Nanobody designs against a GCN5-like N-acetyltransferase

The target, a GCN5-like N-acetyltransferase from Photobacterium sp.: MTQFTSERLLLERLVHSVSDASKAQLIAQIPSLLEADVVENLPPYFHAIDSEAKAVRWLDRMLSESELFLVRQKHGDDLMGFLFVSPDPAGEVHIGYLLGKAHWRKGYAFELLQRFISYAQTRDEWKVLIGGVEVSNTASSNLLTKLGFAPQQSSKGVVFYRYSLD

The starting nanobody, numbered sequentially rather than by an antibody scheme: QVQLVESGGGLVQAGGSLRLSCAASGRTTSAYAMGWFRQAPGKERDIVAAIRTVDGETYYADSVKGRFTISRDNAKNTVYLQMNSLKPEDTAVYYCNAGRSPLPRDYEEDSWGQGTQVTVSS

All structures and binding effects here are a prediction model's estimates, not measurements.

The first design, P102L+L103S+Y107R in CDR3, scores below the starting nanobody. Neither has a reliably placed binding mode, so contacts can't explain the difference. The starting sequence remains the template for further swaps.

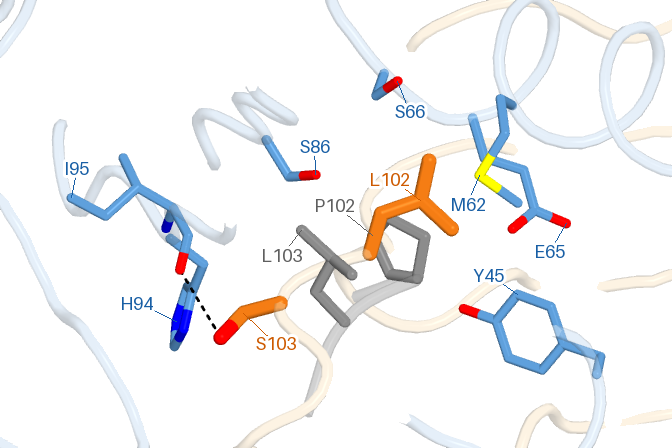
P102L and L103S near target Y45, M62 and H94, with old side chains gray, new ones orange and target residues blue. Only one of the repeated predictions is pictured each time, with dashes for its possible hydrogen bonds; the discussion ignores those that don't recur across predictions.

With R52N+P102E+Y107L, predicted binding is reduced. These swaps remove a positive charge from CDR2 and add a negative one to CDR3, but the docking is still too uncertain to interpret.

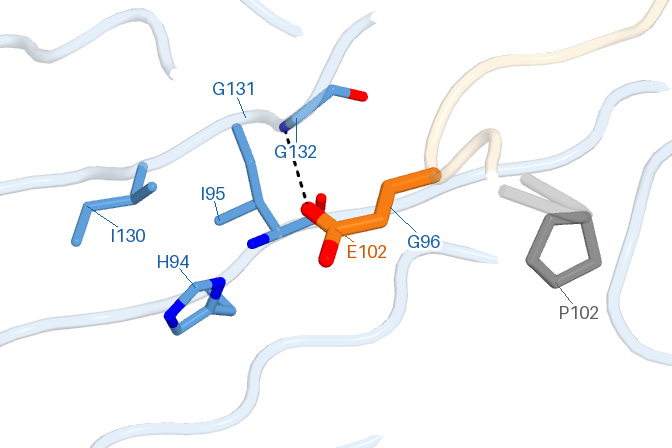
P102E near target H94, I95 and G96, with the old binder laid onto the new pose.

Y32N+R52L also scores below the template. It gives up an aromatic ring in CDR1 and a charge in CDR2, again without producing a trustworthy complex.

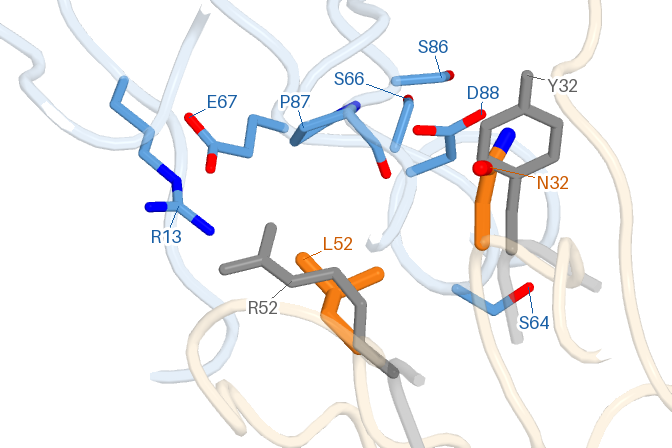
Y32N and R52L near target R13, S66, E67 and S86.

S101N+P104Y raises predicted affinity and becomes the template. The nanobody now has a defined position, with CDR3 against the target's strands. N101 hydrogen-bonds to target S86, while Y104 hydrogen-bonds to target H94 and rests against that ring and F160. Tyrosine offers both a flat face and a hydroxyl, which plausibly suits this polar, aromatic patch, though either swap could be driving the gain.

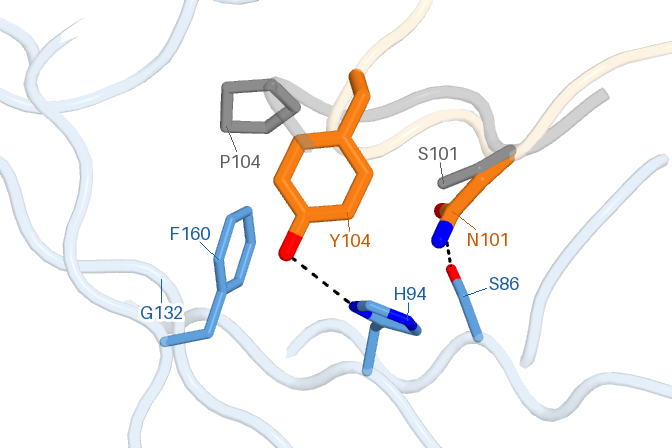
P104Y and S101N with target S86, H94 and F160, the old binder laid onto the new pose.

The modelled interaction gets much weaker with R52Y+P102S+D110K, and the docking becomes unreliable. In the template, R52 forms a salt bridge with target E67, P102 lies against target M62 and E65, and D110 pairs with target R61. Lysine at 110 would turn that last attraction into repulsion, but any of these losses could matter.

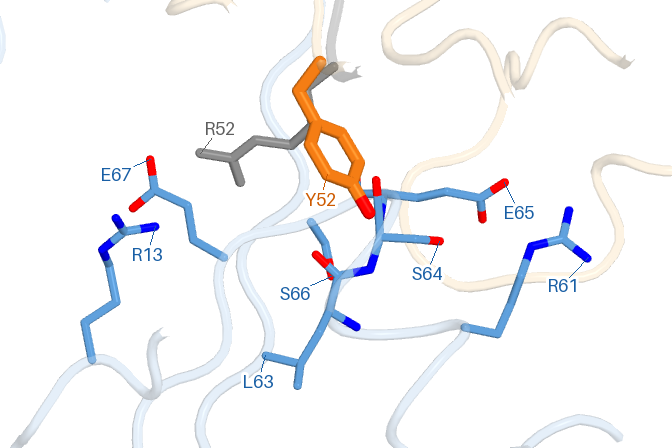
R52Y near target R13, S66 and E67, with the variant laid onto the earlier pose.

Y104I+Y107Q scores far below the template and also loses the defined binding mode. Y107 has no consistent target contact at this stage, so suspicion falls on position 104. Isoleucine is hydrophobic, but offers neither a ring for target H94 and F160 nor a hydrogen-bonding side chain.

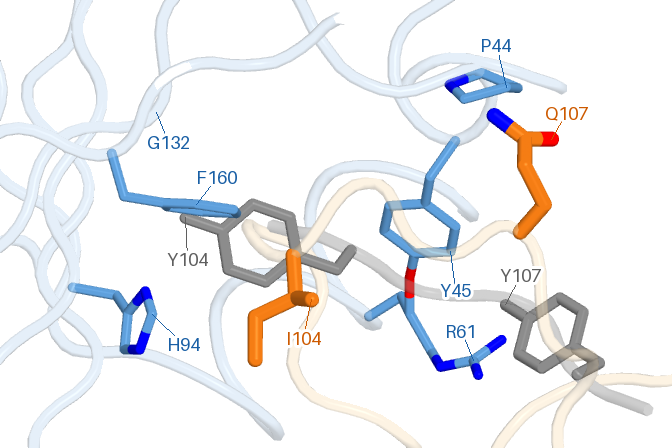
Y104I and Y107Q near target Y45, H94 and F160.

For A31V+N97H+G99A, predicted binding is greatly improved, and all three swaps are kept. In CDR3, alanine's methyl group settles against target E65, which glycine only grazed. H97, like the asparagine before it, just brushes target R61 and E65, and position 31 in CDR1 stays uninvolved. Nearby, L103 gains contact with target M62, while N101 loses its bond to target S86. Alanine may stiffen the loop, but the contacts alone hardly explain so large a gain.

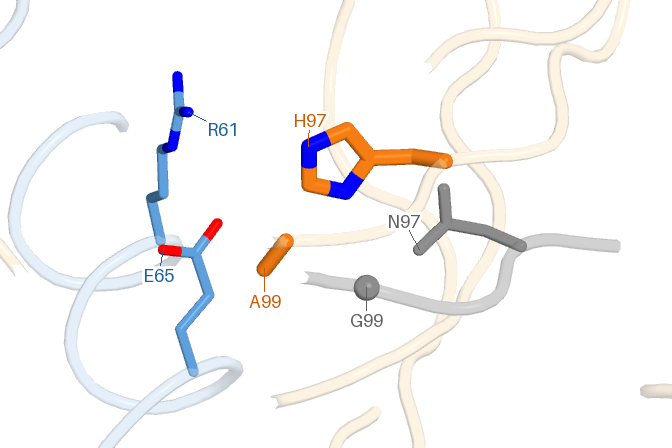
N97H and G99A beside target R61 and E65.

R52N+R105E leaves predicted binding essentially unchanged, so the template stays. Plenty is lost: R52's hydrogen bonds to the backbone of target L63 and S66, and R105's salt bridge with target E134 and contacts around N41. However, the nanobody shifts, bringing Y32 against target E65, S66 and E67, and R52 no longer crowds the positively charged target R13. These changes may offset the losses, suggesting that neither arginine is indispensable.

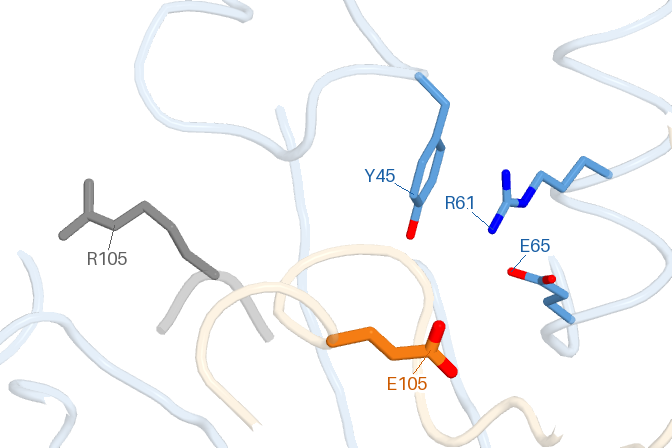
R105E near target Y45, R61 and E65, with the old binder laid onto the new pose.

Predicted affinity is lower with D55E+Y104W. The CDR2 swap keeps a negative charge close to target E67, so that repulsion remains. Tryptophan still reaches target G132 and F160, but loses tyrosine's contact with target H94 and its hydrogen bonds to H94 and the G132 backbone. A bigger ring seems a poor substitute for a well-placed hydroxyl.

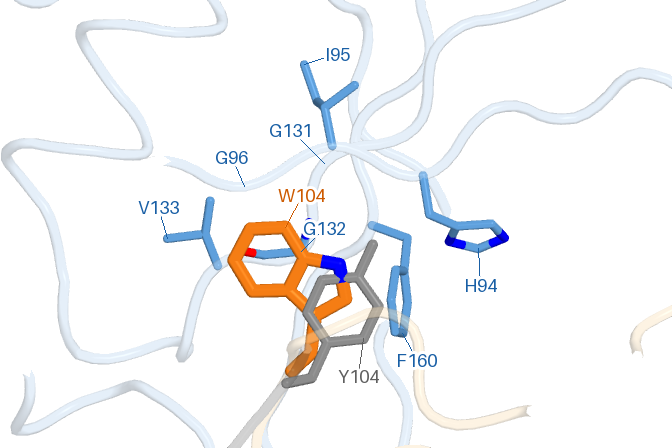
Y104W with target H94, G132 and F160.

R52Y+P102F sharply reduces predicted binding, leaving no dependable placement. It puts bulky rings where R52 meets the target's L63–S66 stretch and where P102 touches target H94. Since the design with asparagine at 52 held up, added bulk or the lost proline is a likelier cause than the missing charge.

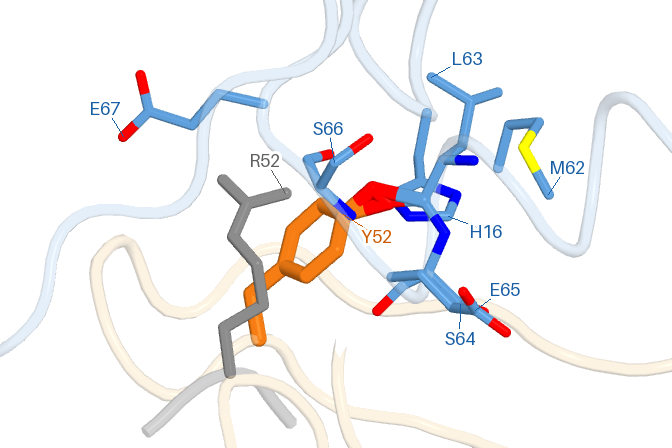
R52Y near target L63, S64, E65 and S66.

A33N+V54P+Y59R likewise scores far below the template, with the docking uncertain. In CDR1, A33 sits at the edge of target S64 and E65, perhaps with little room to grow. In CDR2, V54 leans on target D88 and P89, and proline could distort that loop. Y59 covers target H16, L63 and S64 and hydrogen-bonds to D60, a partly nonpolar site that may not suit arginine. The three effects can't be separated.

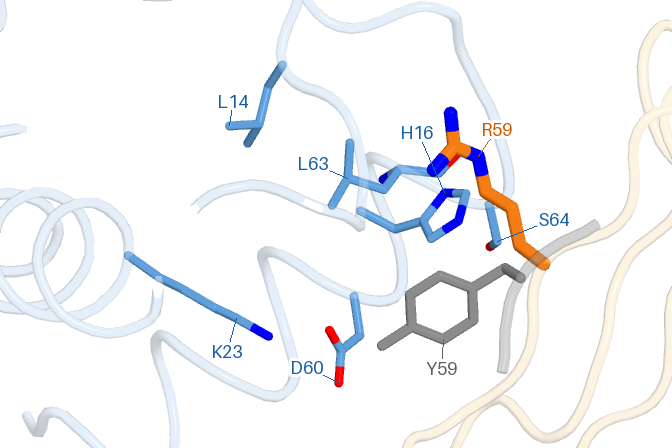
Y59R near target H16, D60, L63 and S64.

With A99G+P102V+L103F, the modelled interaction gets weaker. Glycine gives up the contact with target E65, and R52 loses its bonds to the target backbone. Yet V102 reaches target Y45, M62, E65 and F84, and F103 keeps leucine's neighbors, target F46 and F84, while adding L42, G96 and Y97. Those new contacts don't compensate, possibly because the loop is floppier without its alanine and proline.

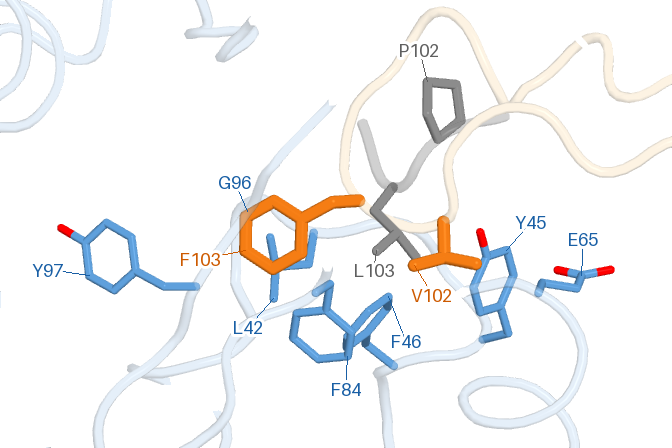
L103F and P102V among target L42, Y45, F46 and F84.

T53W+R105S+E109G improves predicted binding and is carried forward. In CDR2, tryptophan lies against target P89, which threonine hardly reached, and aromatic rings often pair well with proline. S105 gives up arginine's salt bridge with target E134 and only skims P43, while position 109 has no lasting contact before or after. The nanobody shifts, and Y32 settles along target E65–E67, bonding to the E67 backbone. A similar Y32 contact appeared with the earlier swap at 105, so losing that arginine may permit the move.

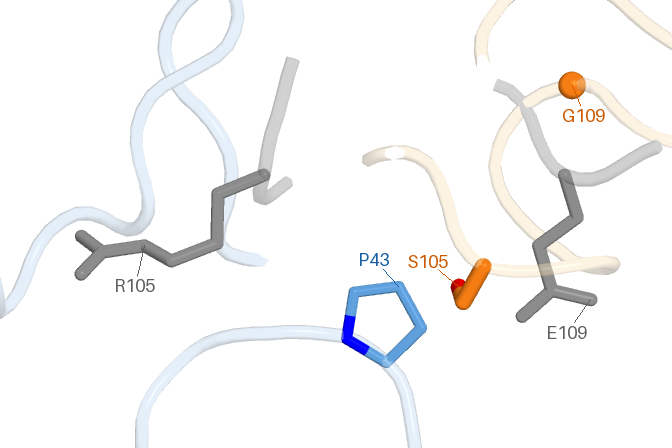
R105S and E109G with target P43, the old binder laid onto the new pose.

Predicted affinity is much lower for Y32H+N101H+Y104F, although each swap looks conservative. H32 loses tyrosine's hydrogen bonds to the backbone of target S66 and E67, bonding to that of P87 instead. H101 gains backbone bonds to target F84 and G96 but drops the bond to S86. F104 retains only target G132, letting go of Y45, H94 and F160. This fits a need for the hydroxyl at 104, without isolating it.

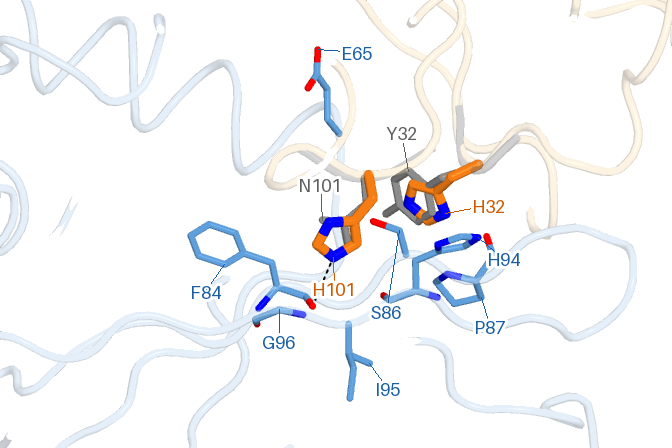
Y32H and N101H with target E65, F84, S86, P87 and H94.

V31R+Y59L scores above the template and replaces it. Leucine loses tyrosine's hydrogen bond to target D60, but keeps target H16 and S64 and adds L63, so a compact nonpolar group appears sufficient here. R31, like valine, only brushes target D88 and P89, though its charge may complement D88. Elsewhere, T29 gains contact with target P89, and framework E44 loses a salt bridge with target R57. The credit could belong to either swap.

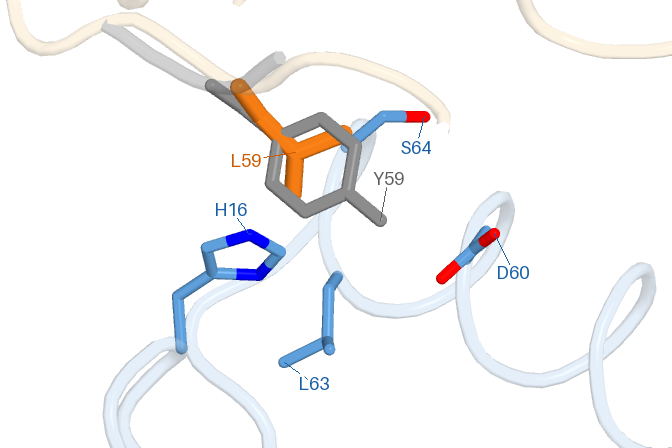
Y59L among target H16, D60, L63 and S64.

The modelled interaction gets far weaker with L103R+S105H+Y107L, and the binding mode is no longer clear. L103 occupies a greasy pocket formed by target L42, F46, F84 and G96, where burying a charge should be costly. The other swaps remove side chains that by now form hydrogen bonds, S105 to target Y45 and Y107 to target E134, so they may contribute too.

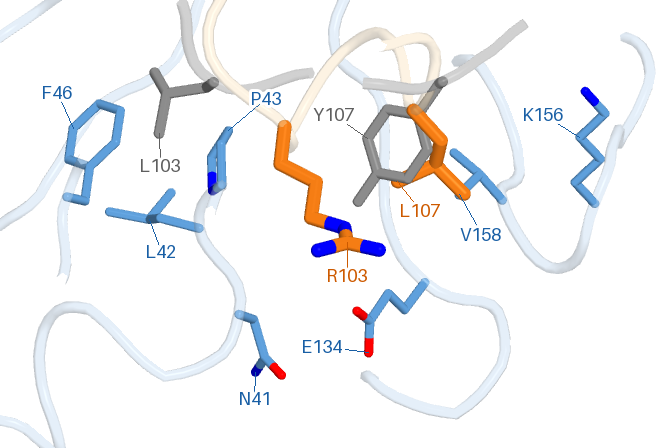
L103R and Y107L near target L42, F46, E134 and V158.

The best design overall is the one made by V31R+Y59L, with a confidently modelled interface and predicted binding far above the start. It carries A31R+T53W+Y59L+N97H+G99A+S101N+P104Y+R105S+E109G: QVQLVESGGGLVQAGGSLRLSCAASGRTTSRYAMGWFRQAPGKERDIVAAIRWVDGETLYADSVKGRFTISRDNAKNTVYLQMNSLKPEDTAVYYCHAARNPLYSDYEGDSWGQGTQVTVSS

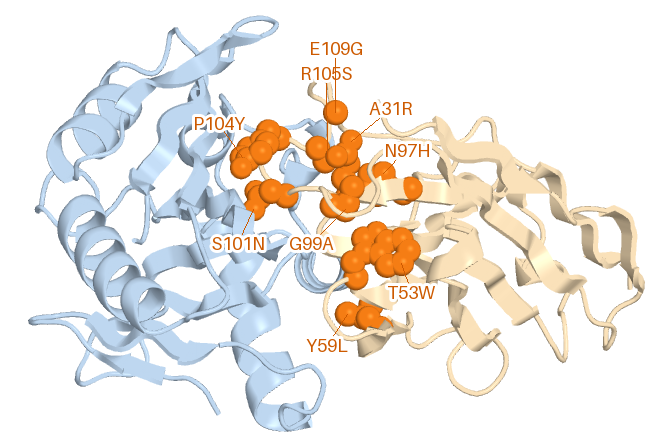
The final complex, with the target pale blue, the binder pale orange and side chains that differ from the start as orange spheres.

The predictions favor a CDR3 that combines hydrogen bonds to the target's strands with nonpolar contacts beside them. That means asparagine at 101 for target S86 and the F84 and H94 backbone, leucine at 103 for the L42/F46/F84 pocket, and tyrosine at 104 for H94, G132 and F160. Alanine at 99 and proline at 102 fit against target E65, while serine at 105 and tyrosine at 107 supply hydrogen bonds to target Y45 and E134.

Around that core, the models favor tyrosine at 32 along target E65–E67, tryptophan at 53 and valine at 54 against target P89, and leucine at 59 beside target H16 and L63. Binder R52 pairs with target E67 but looks replaceable. The framework helps too, with F37, D46 and I47 meeting the target helix around R57–S64.

The predictions argue against replacing Y104, P102 or L103, especially with a charge at 103, and against tyrosine at 52 or arginine at 59. Every swap was tested in combination, so these preferences are inferences, best supported where different replacements point the same way, as at 104.